Tuning a minibinder for a DUF1826 protein

The target is a DUF1826 domain-containing protein from Acetobacteraceae.

Target sequence: MPNVTPSDACLTRREIQLLVDCKPVRAPGHAMAMSRRVLPDRLRQAAHRHLATGPRLIVARGTFASIDTAVRQAFTAETQMLLEDMRILAQTFQSISGHDALRVRLERVVSDSCRKFHVDCVDLRLLCTYCGPGVQWTRDEGRTIAEAEPGAVVFLKGRCAPNWREDDTLRHRSPPLSVLPEGDRMRLLLTVDAADACGASADEPLVIAA

Starting binder sequence: LLDRLRFLDDILKVLNDPALGGDPQVIRSLVQIAETGRIDPADRARLSPAGRAALDAFARRYREAMRR

The two are predicted to dock like this:
């Protein structure tokens, strides 16, 4: 048999591990799932390059294909590996969530935008922090706080999920950046939601902002 | 593309099947298919008949897509 060659359809061990680790979020009683990743050097470098010289904010909605086409212009040869990872994570979210249309947000975060532990008003949300501290969560009202490492993929069930339980104790927040040295107070955060996620305008245009 | 999403959906279907998804041999075989296009014969021998049928079919579709 000829060797399998890389293509847009190519899968890797890590992508299968994403599915294995994260599919439980759809099960009853599971408010969260996470897959830890060690980012390859080329991806880590692409993320840092994007943080330094790329747009501050990218937001796109639609089918995966339309999002992919729309956001391509925001990436360079030096940041291509970041775009490739975003494709992988968006498709993983689409497969696990079952949504046909998505909202993808890649943002340089420089402030403490969500200080309180909360549950989102969505069906399901994927978070990945490529640079800087990751999402924090607690199951005991803040007595024990966990934090995602850079590159980890976190799925969070939201209040609108069909099997959300009102007595679930898991809550999450943005990490407080103010506790870091001033030069380290930034994150490169990917968020993937359904296209009609809470607070999102269904007709909001493509945003690429410096 | 559509092919990649279809493969993710196929893998999820296998992982969510109660007869298949809890078997470590199924996960090992899926990784082998992704990396090589085929299942190691020793690992394939450890799969249930249903597991072999499902994963052989997936591997064939995956190899066909990679050739294009």
């Amino acid at each position: 048999m000829p060797n399998v060659t890389p293509s847009d359809a190519c899968l890797t061990r890590r992508e299968i591990q994403l599915l294995v680790d994260c599919k439980p979020v759809r099960a009853p009683g599971h408010a969260m799932a996470m897959s830890r990743r060690v980012l390859p050097d080329r991806l880590r470098q692409a993320a840092h390059r994007h943080l330094a010289t790329g747009p501050r904010l990218i937001v796109a909605r639609g089918t995966f294909a339309s999002i992919d086409t729309a956001v391509r212009q925001a990436f360079t040869a030096e940041t291509q590996m970041l775009l490739e990872d975003m494709r992988i994570l968006a498709q993983t979210f689409q497969s696990i969530s079952g949504h046909d249309a998505l909202r993808v947000r890649l943002e340089r975060v420089v402030s403490d935008s969500c200080r309180k532990f909360h549950v989102d008003c969505v069906d399901l949300r994927l978070l990945c922090t490529y640079c800087g501290p990751g999402v924090q969560w607690t199951r005991d009202e803040g007595r024990t706080i966990a934090e995602a490492e850079p590159g980890a993929v976190v799925f969070l069930k939201g209040r609108c999920a069909p099997n959300w339980r009102e007595d679930d104790t898991l809550r999450h927040r943005s990490p407080p950046l103010s506790v870091l040295p001033e030069g380290d107070r930034m994150r490169l955060l990917l968020t993937v939601d359904a296209a009609d996620a809470c607070g999102a305008s269904a007709d909001e245009p493509l945003v690429i902002a410096a | 593309l559509l092919d990649r999403l279809r493969f993710l959906d196929d893998i999820l279907k296998v992982l969510n099947d109660p007869a298949l998804g809890g078997d470590p041999q199924v996960i090992r075989s899926l990784v082998q298919i992704a990396e090589t296009g085929r299942i190691d014969p020793a690992d394939r021998a450890r799969l249930s008949p249903a597991g072999r049928a499902a994963l052989d079919a997936f591997a064939r579709r995956y190899r066909e897509a990679m050739r294009r």

All structures and binding changes described here are computed predictions, and none has been confirmed by measurement.

The first variant combines A34L and M66I. The binder's Ala34, in helix 2, touches target Leu11, while its Met66, in helix 4, meets target Val4, Ala9 and Cys10. Is predicted binding better, worse or the same as for the starting design, our baseline? Far worse. No reliable bound arrangement emerges. Leucine may crowd the interface, but either substitution could be responsible.

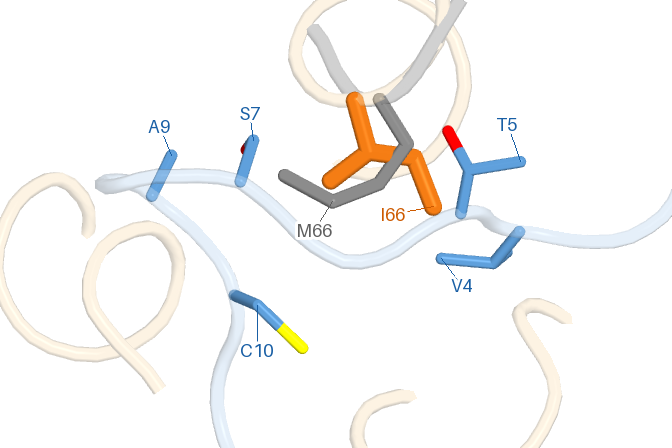
M66I overlaid on the baseline pose, with the old side chain gray, the new one orange and target residues including Val4, Ala9 and Cys10 blue. Here and below, any dashes link polar atoms that lie close in one sampled model; the text goes by what most predictions agree on, which may be fewer bonds.

Consider Y62F. The binder's Tyr62, in helix 4, rests against target Leu11 and hydrogen-bonds to its backbone. Does the substitution raise, lower or preserve modelled binding? It lowers it sharply. Phenylalanine keeps no lasting contact with the target, suggesting that tyrosine's hydroxyl anchors the ring.

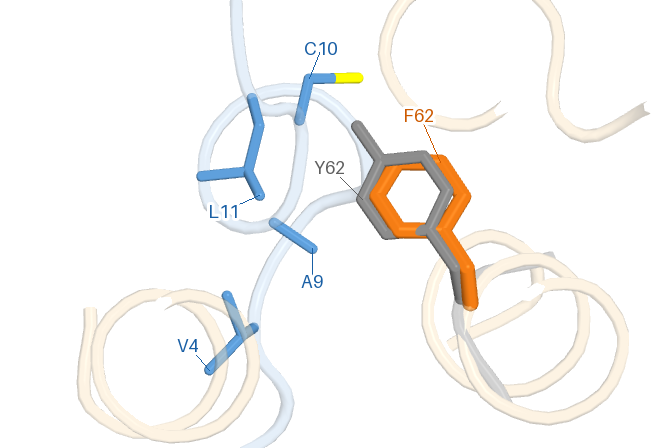
Y62F with target Val4, Ala9, Cys10 and Leu11.

In helix 1, the binder's Leu5 lies against target Gln94. Does the L5Q variant lose affinity? No, it is predicted to gain a great deal, and becomes the baseline. Glutamine touches target Gln91 and Gln94, and hydrogen-bonds to Gln94, Ser95 and the Gln91 backbone. Its amide probably suits this polar stretch of helix, where leucine's side chain has no hydrogen bonds to offer.

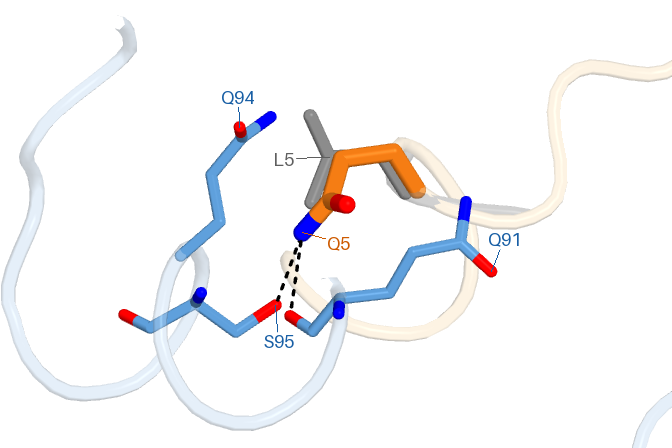
L5Q with target Gln91, Gln94 and Ser95.

L15P replaces a helix 1 leucine that contacts target Leu19, Val20 and Lys23, and whose backbone now hydrogen-bonds to that lysine. Is this variant expected to bind better, worse or the same? Much worse. It has no convincing placement on the target. Proline lacks a backbone amide hydrogen, so it likely distorts the helix while also removing leucine's packing.

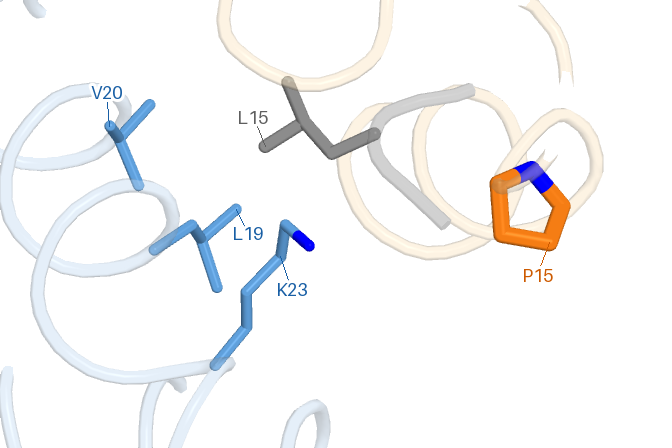
L15P overlaid on the baseline pose, beside target Leu19, Val20 and Lys23.

Take R4A together with M66W. The binder's Arg4, in helix 1, forms a salt bridge with target Glu15, touches Asp8 and Ala9, and hydrogen-bonds to the Asp8 backbone. Binder Met66 touches target Cys10. Does the pair raise, lower or preserve predicted binding? It lowers it greatly. Alanine only grazes target Gln91, tryptophan meets target Val4, and binder Tyr62 loses its packing against target Leu11. The missing salt bridge is a plausible cause, though tryptophan's bulk may also matter.

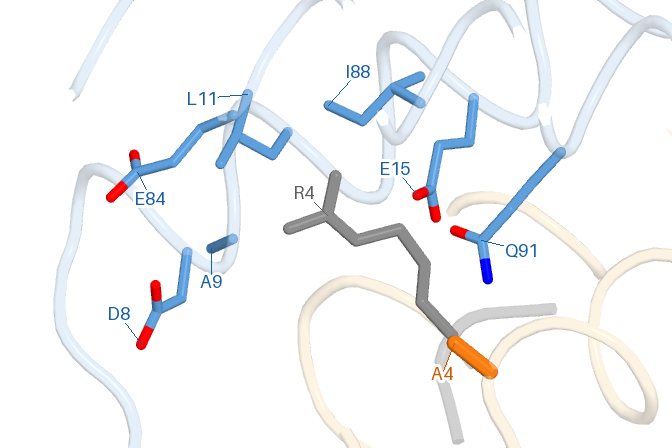
R4A with target residues including Asp8, Ala9, Glu15 and Gln91.

The binder's last residue, Arg68, only brushes target Ser7. Does the R68H variant lose affinity? No, computed affinity is about the same, and the baseline keeps arginine. Histidine makes no consistent contact, so this end of the chain seems to contribute little.

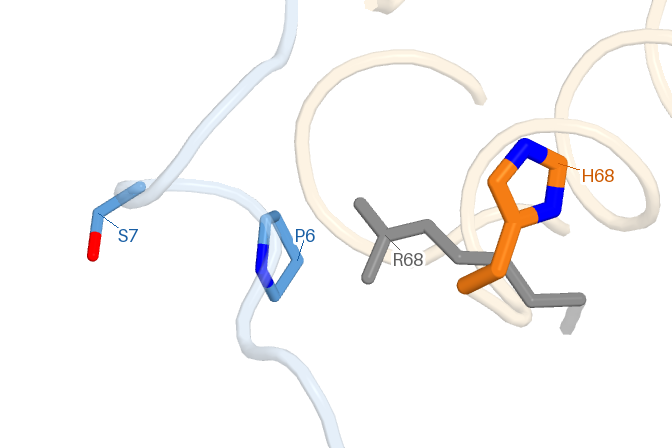
R68H with target Pro6 and Ser7.

V31R changes a helix 2 valine that sits against target Arg13 and Ile16. Is modelled binding better, worse or the same? Far worse. The new arginine merely skims target Ile16, Gln17, Val20 and Asp21. The binder shifts, and its Arg4 and Gln5 lose hydrogen bonds to the target's backbone. Repulsion from the positively charged target Arg13 is a likely reason.

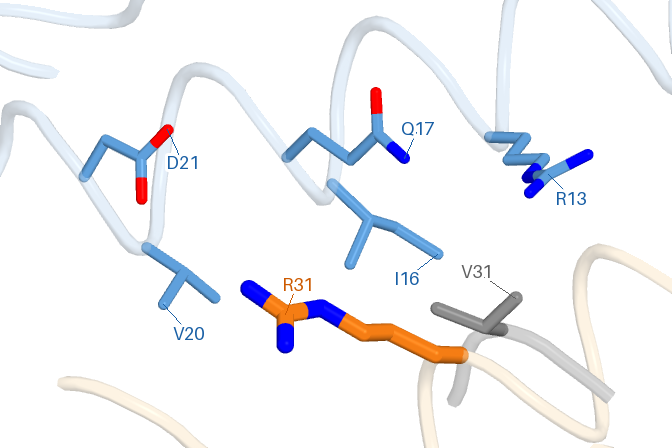
V31R with target Arg13, Ile16, Gln17, Val20 and Asp21.

Consider L15M, at the binder leucine facing target Leu19, Val20 and Lys23. Does it raise, lower or preserve predicted binding? It lowers it. Methionine reaches the same residues, but the backbone hydrogen bond to target Lys23 disappears. A flexible, unbranched side chain may seat this part of the helix less firmly.

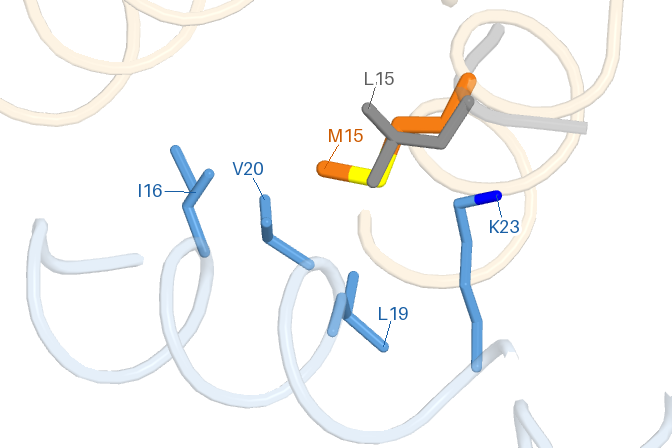
L15M with target Ile16, Leu19, Val20 and Lys23.

L15E puts glutamate in place of that same leucine, beside target Leu19, Val20 and Lys23. Does this variant lose affinity? Yes, the predicted loss is large. No dependable complex emerges. Although the target's lysine offers an opposite charge, burying a carboxylate against its hydrophobic neighbors probably costs more than a salt bridge could repay.

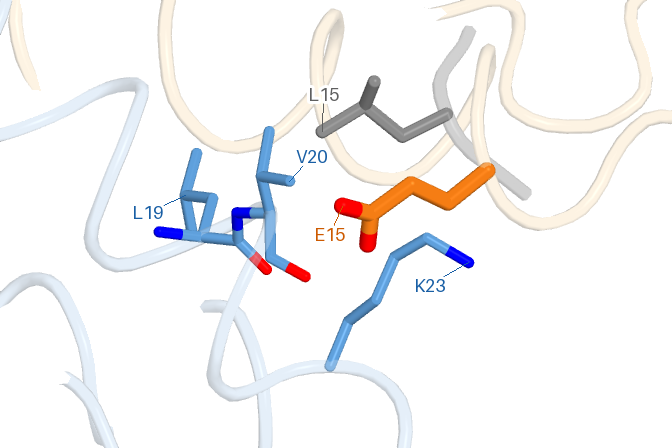
L15E overlaid on the baseline pose, beside target Leu19, Val20 and Lys23.

L12A shortens a helix 1 leucine that contacts target Lys23, Ser95 and Ile96. Is the variant expected to bind better, worse or the same? Much worse. Alanine loses target Ile96 and scarcely reaches the other two, so it appears too small to fill this space.

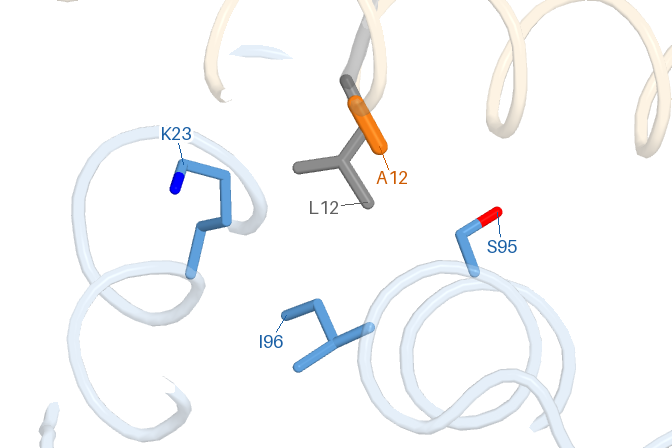
L12A with target Lys23, Ser95 and Ile96.

Now pair L8T with L15F, both in helix 1. Binder Leu8 nestles against target Leu11, Leu19 and Gln91, and binder Leu15 against target Leu19, Val20 and Lys23. Does this raise, lower or preserve computed binding? It lowers it steeply, leaving the binder's placement uncertain. Threonine may be too short and polar, or phenylalanine too bulky, but their effects cannot be separated here.

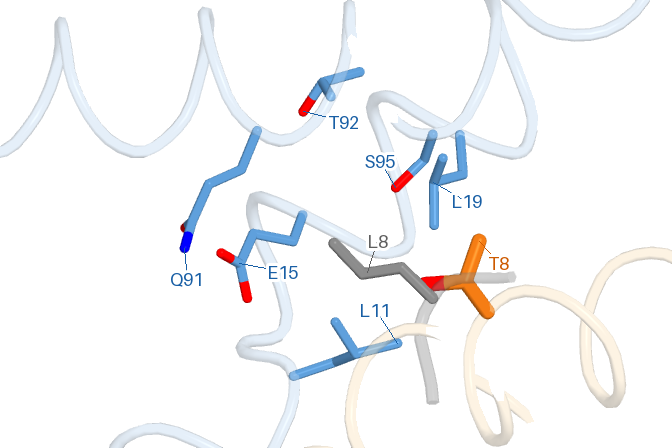
L8T with target residues including Leu11, Leu19 and Gln91.

The binder's Phe58, in helix 4, makes only glancing contact with target Leu11. Does the F58I variant lose affinity? Yes, predicted affinity falls a long way. Isoleucine has no stable target contact, and binder Ile27 parts from target Val20. Direct contacts hardly explain so large a loss; perhaps the ring braces the binder's own helices.

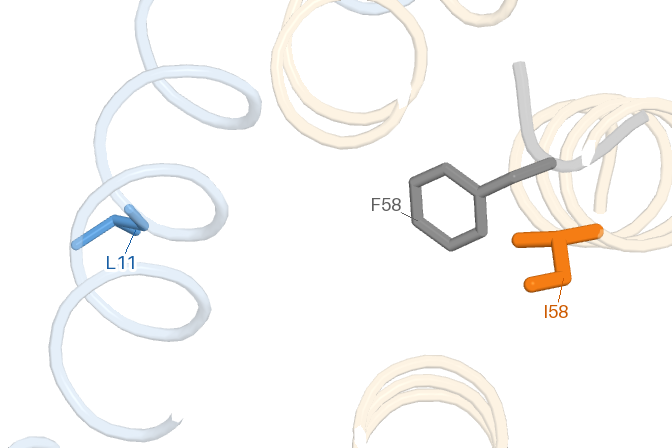
F58I with target Leu11.

E35Y replaces a helix 2 glutamate that forms a salt bridge with target Arg13. Is predicted binding better, worse or the same? Far worse. The variant finds no trustworthy binding position, plausibly because a large neutral ring cannot replace the charge pairing.

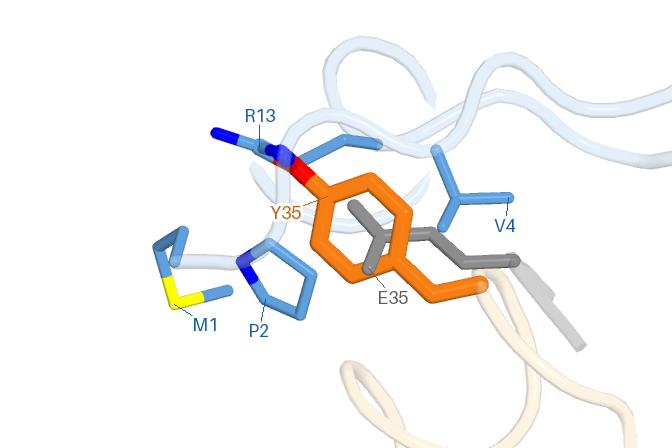
E35Y overlaid on the baseline pose, with target Met1, Pro2, Val4 and Arg13.

Consider R28E with V31M, both in helix 2. Binder Arg28 has no persistent target contact, while binder Val31 touches target Arg13 and Ile16. Does the pair raise, lower or preserve modelled binding? It raises it, and both substitutions join the baseline. Glutamate forms a salt bridge with target Arg13, and methionine keeps valine's partners while adding target Gln17. Better charge matching, longer reach or both could explain the gain.

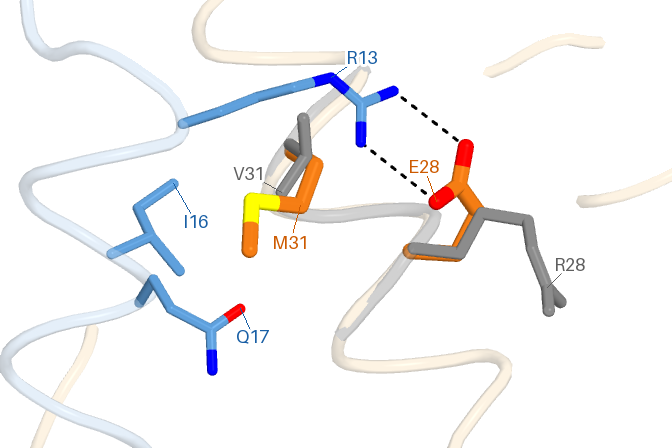
R28E and V31M with target Arg13, Ile16 and Gln17.

The binder's Ala34 now touches target Leu11 and Thr12. Does the A34V variant lose affinity? No, it gains predicted affinity and becomes the baseline. Valine keeps those contacts and adds target Ile16, apparently filling a small hydrophobic gap. The earlier leucine may have overfilled it, though that variant also carried M66I.

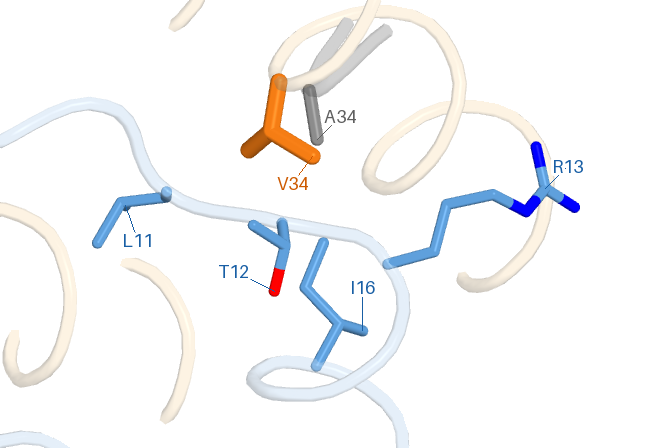
A34V with target Leu11, Thr12, Arg13 and Ile16.

M31A trims the binder methionine that lies across target Arg13, Ile16 and Gln17. Is computed binding better, worse or the same? About the same, so the baseline keeps methionine. Alanine touches only target Arg13, and binder Ile11 loses contact with target Ile16. Methionine's extra packing thus seems dispensable, hinting that R28E mattered more in the earlier pair, although it was never tried alone.

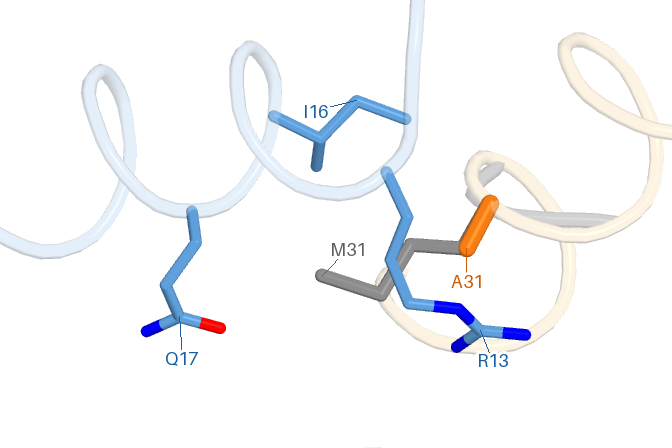
M31A with target Arg13, Ile16 and Gln17.

The best design overall carries L5Q, R28E, V31M and A34V. It is predicted to bind far better than the starting design, with a confidently modelled interface.

Final binder sequence: LLDRQRFLDDILKVLNDPALGGDPQVIESLMQIVETGRIDPADRARLSPAGRAALDAFARRYREAMRR

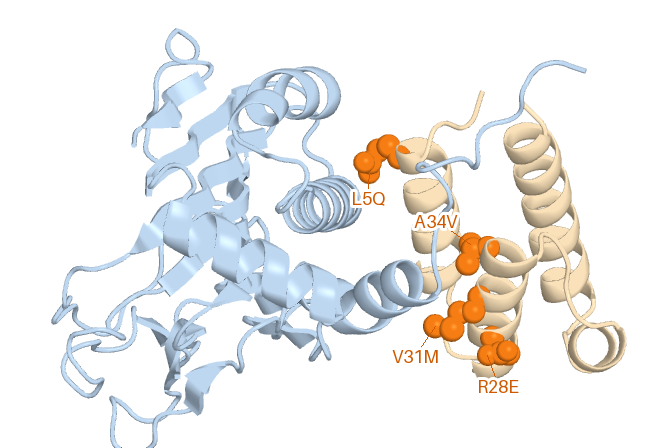
The final complex, with the target pale blue, the binder pale orange and side chains that differ from the start as orange spheres.

Against this target, the predictions favor a helix 1 with a hydrophobic face and polar edges. Binder Leu12 and Leu15 cover the patch around target Leu19, Val20, Lys23 and Ile96, while binder Gln5 hydrogen-bonds to the backbone of target Gln91. Binder Arg4, paired with target Glu15, and binder Leu8 also look worth keeping, though neither was changed alone.

On helix 2, they favor glutamates at binder positions 28 and 35 around target Arg13, and a compact hydrophobic valine at 34. Position 31 accepts neutral side chains as different as alanine and methionine. On helix 4, they favor Tyr62, with its hydroxyl on the backbone of target Leu11, and binder Phe58, possibly as structural support. The changes to avoid, by these predictions, are placing positive charge at binder position 31, shrinking position 12, removing the hydroxyl at 62, and trading leucine at 15 for proline, glutamate or even methionine.